Q: What is the target?

A: It is a UPF0311 family protein from Pseudomonadota, SAMN05216303_105319, possibly just one domain of it. The site consists of strand residues and the loops beside them, with hydrophobic side chains lying among charged ones.

Q: The target sequence is: MIELNDDQQPHWLPDMPPQFEFAFHMRVVTGPISRLQQINGGGSDMLMMTIDGGDVRGPRVSGKLMPGGTEWPLVYPDGVSRIDARYSFVCDDGTVIGVRNSGFRRGPPEVMVRLLSRREVVDARDYYFRTWSMFDAPAGPHQWLGQTVFVGIGERHPDLLHLRYYAML

The starting binder, a 116-residue nanobody, is: EVQLVESGGGLVQAGGSLRLFCAASGFTVSNYLMAWLRQAPGKRREWVALILEDGTPMYADSVKDRFTISRDNAKNTVSLQMNSLKPEDTAIYFCARLRVSRTNLWGQGTQVTVSS

In silico complex, binder last:
């Protein structure tokens, strides 16, 4: 059996929060919400929406979202949405980057009703919309996207999502 | 062996039109995301038009409503109709096969020069 003791301590690991650097901002145009059949014994709802376009802007990357992507949120009985999205974007130089986006949306029920109505801008400080993404990039100037941990902060507007991404240093 | 060969470039007056052609060999153009890119002197290469496998086109904002990408599956070619040309459109134009997460396949390019 494996035994550990208190003198088995890390050499370096910092005793402070990780640092993050702004990487890029995405604007994501999504289609209407489709409700799919309830899953997990009827306790959760699977939703779907298309990802129809948008853009990526940052100091090291710029491009446009391609159509044909989708998001499949899973809504738990307590109202928490688990984000699961798959799409792509084309950089200005013609490189096509794959995107897999995961995360959570949650908040007080009255805030979430207003958010999902898509009728007004809801203050993003009133809800939790946080993501992490994996990117698939070829060798070359965009390779760093596939070799970096990114977290995102989201803001839902009636007609699109804003996602601001930060690279963990 | 796979190849892309561009043609149809030349000198044209501002406000004029030009049509570029891209002949593909070694693969079927309708199975891939195909694109036209351009590189002006001193600038980075940038895409201007894409055509998806299902035939859906996309355009860069700078050329939208002036350029039209199309595909001829019988001839295995991709073309770019360029209307209302501006001096800013002067560049070497490249045909490309794009792939998600892969390096692109390029042609040699064809020069387009738009005079005032």
């Amino acid at each position: 059996m494996i035994e550990l003791n208190d003198d088995q301590q890390p050499h370096w690991l910092p005793d402070m929060p990780p640092q993050f650097e702004f990487a890029f901002h995405m604007r994501v145009v999504t289609g209407p919400i489709s409700r799919l059949q309830q899953i997990n014994g009827g306790g959760s709802d699977m939703l779907m929406m298309t990802i129809d376009g948008g853009d990526v802007r940052g100091p090291r990357v710029s491009g446009k979202l391609m159509p044909g992507g989708t998001e499949w949120p899973l809504v738990y009985p307590d109202g928490v949405s688990r984000i699961d999205a798959r799409y792509s974007f084309v950089c200005d130089d013609g490189t096509v980057i794959g995107v897999r986006n995961s995360g959570f949306r949650r908040g007080p029920p009255e805030v979430m009703v207003r958010l999902l109505s898509r009728r007004e801008v809801v203050d993003a400080r009133d809800y939790y919309f946080r993501t992490w993404s994996m990117f698939d990039a070829p060798a070359g100037p965009h390779q760093w996207l596939g070799q970096t941990v990114f977290v995102g902060i989201g803001e839902r507007h009636p007609d699109l999502l804003h996602l601001r991404y930060y690279a963990m240093l | 062996e796979v190849q892309l060969v561009e043609s149809g470039g030349g000198l044209v007056q501002a406000g004029g039109s030009l049509r570029l052609f891209c002949a593909a060999s070694g693969f079927t153009v309708s199975n891939y995301l195909m694109a036209w890119l351009r590189q002006a002197p001193g600038k980075r290469r940038e895409w201007v038009a894409l055509i998806l496998e299902d035939g859906t086109p996309m355009y860069a904002d700078s050329v939208k409503d002036r350029f039209t990408i199309s595909r001829d599956n019988a001839k295995n070619t991709v073309s770019l109709q360029m209307n209302s040309l501006k001096p800013e459109d002067t560049a070497i134009y490249f045909c490309a096969r794009l792939r998600v997460s892969r390096t692109n396949l390029w042609g040699q390019g064809t020069q387009v020069t738009v005079s005032s």

How do they meet?

A: Numbering runs sequentially along each chain, without an antibody scheme. All structures and outcomes here come from computed predictions, and no statement about binding rests on experiment.

The binder's framework Trp47 lies against target Lys64, Val90 and Asp92 and hydrogen-bonds to the backbone of Cys91 and Asp92. Binder Asp61 forms a salt bridge with Lys64. Binder Leu33, Leu52 and Met58 gather around target Met66, while CDR3 runs alongside target Val96. Each variant is compared with the template, the best design so far.

Q: What does L98V do? Binder Leu98, in CDR3, rests against target Val96.

A: The variant scores below the template. Val98 still touches Val96, and binder Met58 picks up a contact with target Lys64. The contacts show no clear loss, though the shorter side chain may fill the space less well.

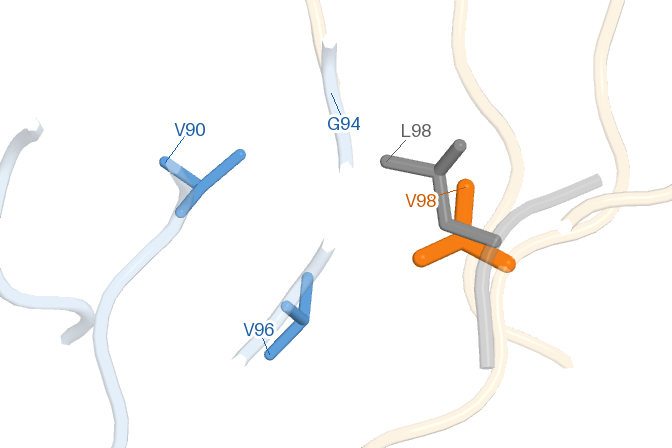
L98V is shown near target Val90, Gly94 and Val96, with the old side chain gray, the new one orange and target residues blue. In every panel, a dashed line is a polar contact in that particular model; the text goes by what most predictions agree on, which may be fewer bonds.

Q: What about S101G with T103P, both in CDR3? Ser101 pairs backbone to backbone with target Val96, touches Asp136 and hydrogen-bonds to its backbone. Thr103 grazes target Pro138 and Ala139.

A: This pair scores far below the template, with no reliable binding arrangement predicted. Glycine adds flexibility and proline restricts the backbone, so either could disturb the loop. This variant cannot separate them.

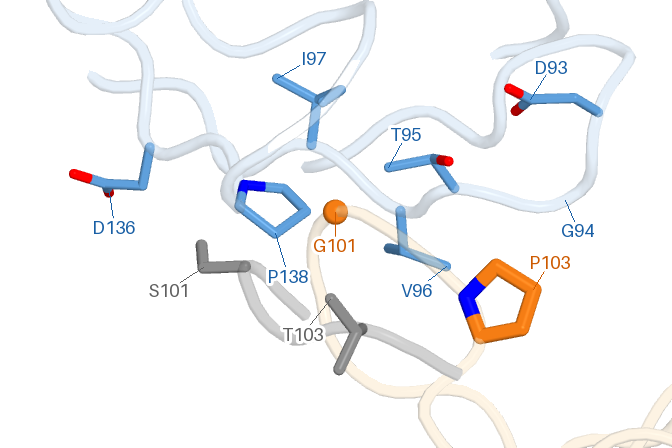
S101G and T103P are laid onto the template's pose, near target Gly94, Val96, Asp136 and Pro138.

Q: And R99L? Arg99, in CDR3, only brushes target Val96.

A: It falls far below the template, and the model finds no convincing placement. So faint a contact does not explain that. The arginine may support the loop's shape or suit a solvent-exposed position.

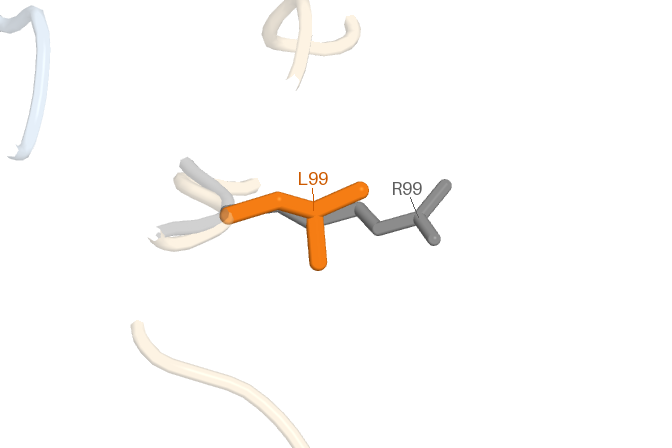
R99L is shown with no target residue near enough to draw.

Q: How does R102P fare? This CDR3 arginine makes glancing contact with target Pro138.

A: The variant scores far below the template, and its position on the target is uncertain. Proline may impose a backbone geometry that this part of the loop cannot adopt.

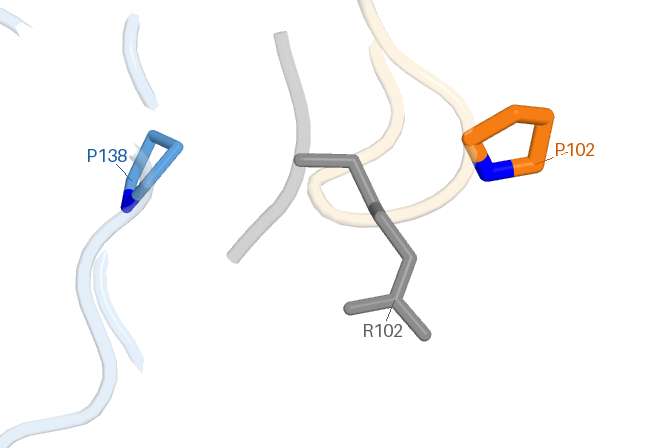
R102P is laid onto the template's pose beside target Pro138.

Q: What if Leu98, against target Val96, becomes aromatic through L98Y?

A: That scores far below the template too, without a dependable predicted complex. Tyrosine is bulkier and carries a hydroxyl. Together with the valine result, this suggests a space suited to leucine's size and shape.

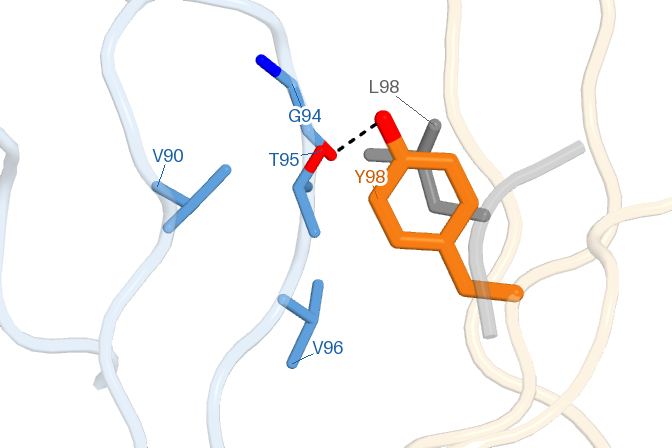
L98Y is shown with target Val90, Gly94, Thr95 and Val96.

Q: What does T103P do alone, replacing the threonine that skims target Pro138 and Ala139?

A: It lands far below the template, again with no settled binding mode. This substitution is therefore enough to cause a drop like that of the earlier pair. The likely cause is proline's constraint on the CDR3 backbone, since the threonine contributes little direct contact.

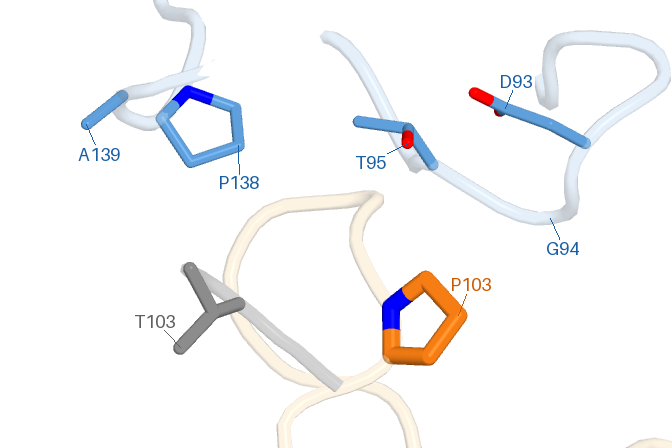
T103P is laid onto the template's pose, near target Gly94, Thr95, Pro138 and Ala139.

Q: How about L33I in CDR1, where the leucine sits against target Met66?

A: This variant scores above the template and takes its place. Ile33 only just reaches Met66, and binder Leu52 loses its contact with that residue, so the contacts do not explain the gain. Isoleucine's branching near the backbone may suit the binder's own strand.

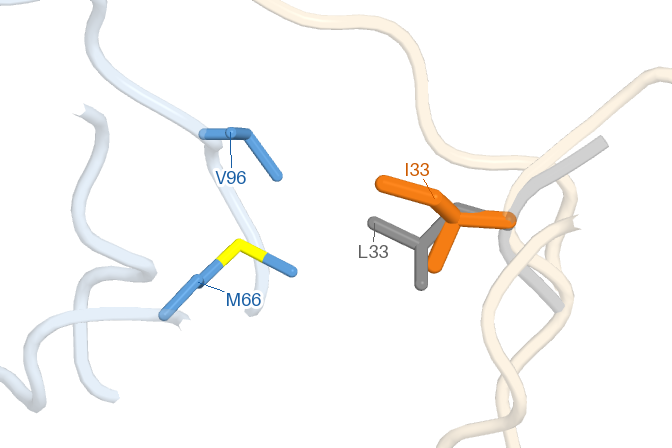
L33I is shown beside target Met66 and Val96.

Q: With Ile33 in place, what does S101G do? The serine pairs with target Val96 through its backbone, and both touches and hydrogen-bonds to Asp136.

A: It scores above the template and is carried forward. Gly101 keeps the backbone bond to Val96 and gives up the Asp136 contacts, which appear dispensable. Having no side chain may let the loop settle more comfortably against the target strand.

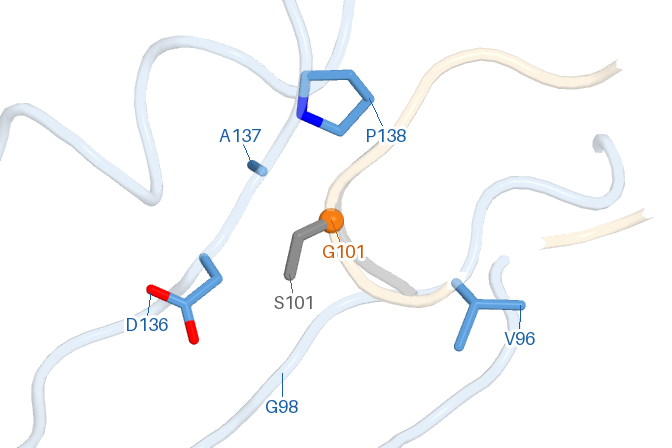
S101G is shown with target Val96, Gly98, Asp136, Ala137 and Pro138.

Q: What happens with L98Y and V100P together? Both original CDR3 residues lean on target Val96.

A: The combination scores far below the template and yields no trustworthy complex. L98Y had that effect alone on the starting design, so the proline's share is unknown.

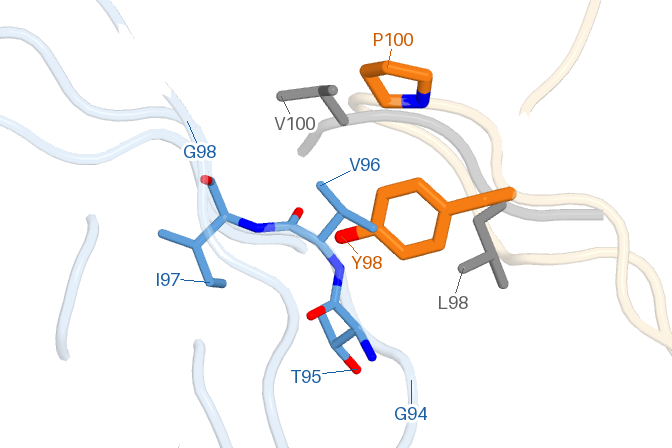
L98Y and V100P are laid onto the template's pose, along target Gly94 through Gly98.

Q: And L98Y with N104E? Leu98 contacts target Val96, and Asn104, also in CDR3, hydrogen-bonds to the backbone of target Gly94.

A: Far below the template is where this one scores, with its placement unresolved. Glutamate cannot donate a hydrogen bond as asparagine does, but the tyrosine could account for the whole drop.

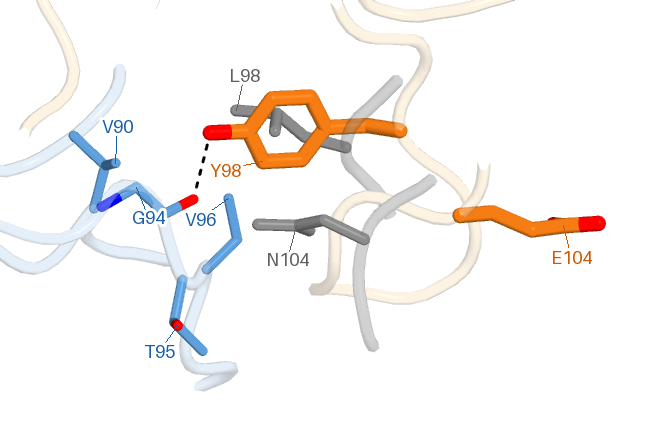
L98Y and N104E are shown near target Val90, Gly94, Thr95 and Val96.

Q: What does V100F do to the CDR3 valine that lies against target Val96?

A: It scores far below the template, and no clear docking emerges. The phenyl ring is probably too large to fit while the neighbouring backbone pairs with the target strand.

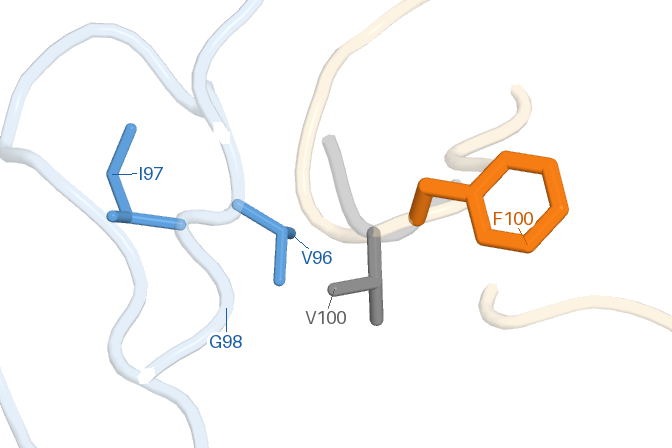
V100F is laid onto the template's pose, beside target Val96, Ile97 and Gly98.

Q: How does G101L compare? The glycine's contact is its backbone bond to target Val96.

A: The variant comes in far below the template, lacking a reliable predicted fit. Both serine and glycine allow a bound arrangement here, so leucine may crowd the space near target Asp136 and Pro138.

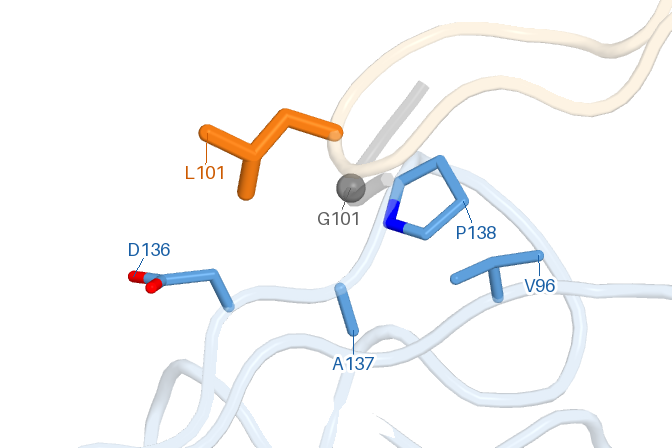
G101L is shown with target Val96, Asp136, Ala137 and Pro138.

Q: What about L98K, putting a charge where leucine meets target Val96?

A: It scores far below the template, and the model cannot place it with confidence. Burying a charge against valine would be costly. None of valine, tyrosine or lysine matches leucine here, which suggests that both shape and hydrophobicity matter.

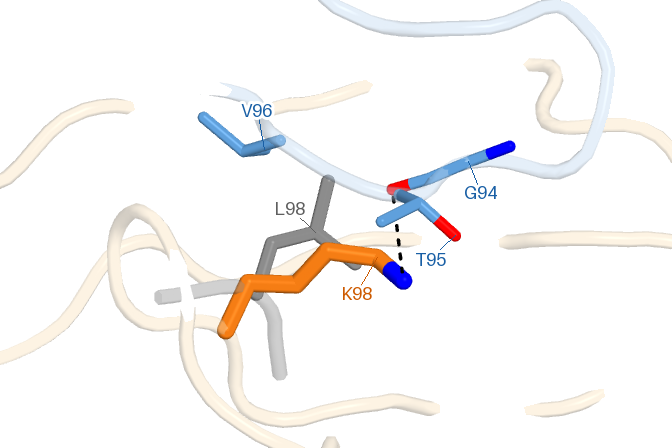
L98K is shown beside target Gly94, Thr95 and Val96.

Q: And V100I, adding one carbon to the valine that touches target Val96?

A: It scores about level with the template, so Val100 stays. Ile100 keeps the Val96 contact and also reaches target Ser88, with no clear benefit. The position seems to accept a slightly larger branched side chain, though not a phenyl ring.

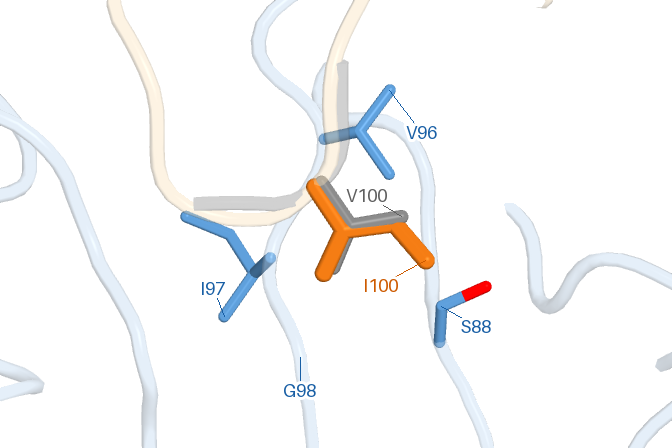
V100I is shown with target Ser88, Val96, Ile97 and Gly98.

Q: What do Y32K and L50I do together? Tyr32, in CDR1, has no consistent target contact, and Leu50, in CDR2, rests on target Val90.

A: The pair scores above the template, and both substitutions are kept. Lys32 makes no lasting contact either, Ile50 still rests on Val90, and a backbone hydrogen bond from binder Tyr59 to target Lys64 is lost. These contacts do not account for the gain, and neither substitution can be credited alone.

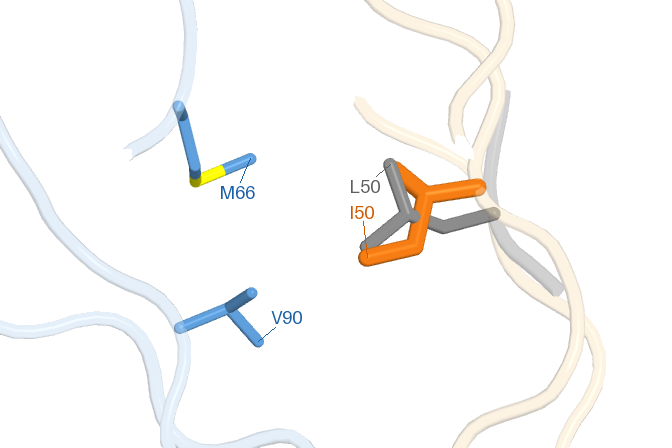
L50I is shown near target Met66 and Val90.

Q: How about G101R with R102G? Gly101 pairs with the backbone of target Val96, while Arg102 lightly touches Val96 and Pro138.

A: This swap scores far below the template. Arg101 forms a salt bridge with target Asp136 but also approaches target Arg86 and Arg100, and Gly102 merely brushes Pro138. Charge repulsion and bulk at position 101 may outweigh the salt bridge, although removing Arg102 could also contribute.

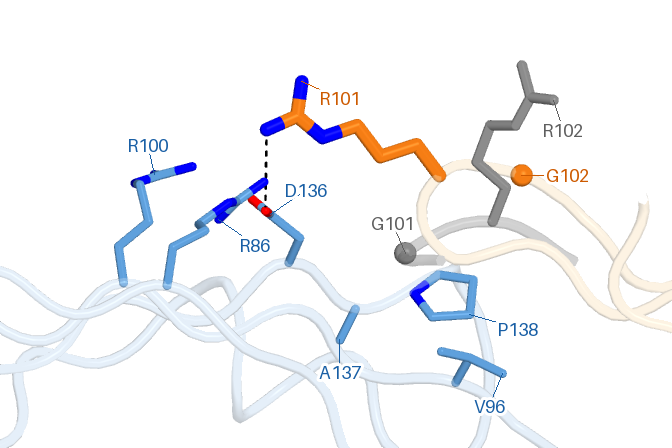
G101R and R102G are shown with target Arg86, Val96, Arg100, Asp136 and Pro138.

Q: Which design is best overall?

A: The one carrying Y32K, L33I, L50I and S101G. It scores far above the starting design, and its interface is predicted with confidence.

Its sequence is: EVQLVESGGGLVQAGGSLRLFCAASGFTVSNKIMAWLRQAPGKRREWVAIILEDGTPMYADSVKDRFTISRDNAKNTVSLQMNSLKPEDTAIYFCARLRVGRTNLWGQGTQVTVSS

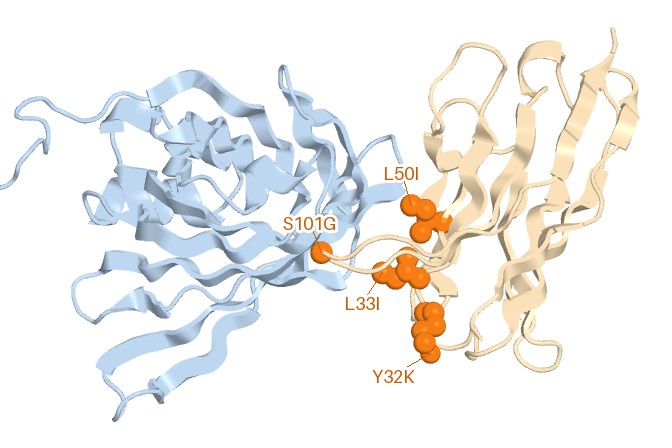
The whole final complex is shown with the target pale blue, the binder pale orange and the side chains that differ from the start as orange spheres.

Q: What does this target want from a binder?

A: The predictions favor moderate-sized hydrophobic side chains over its nonpolar patches. Binder Ile33 and Met58 cover target Met66, Leu52 and Met58 meet Pro67, and Ile50 meets Val90, though Ile50's benefit is only seen together with Lys32. In the framework, Trp47 lies across target Lys64, Val90 and Asp92, and Asp61 pairs with Lys64. Neither is varied, so their importance is inferred from contacts.

Around target Val96, the predictions favor a closely fitted CDR3: leucine at 98, valine or isoleucine at 100, and glycine at 101, bonded backbone to backbone with the target. Binder Asn104 adds a hydrogen bond to target Gly94.

They disfavor aromatic rings at binder positions 98 and 100, valine or lysine at 98, leucine at 99, and proline at 102 or 103. Large side chains at 101 also look unfavorable, including a positive one near the target's arginines. Even CDR3 residues that hardly touch the target can matter to predicted binding, probably because they help hold the loop in shape.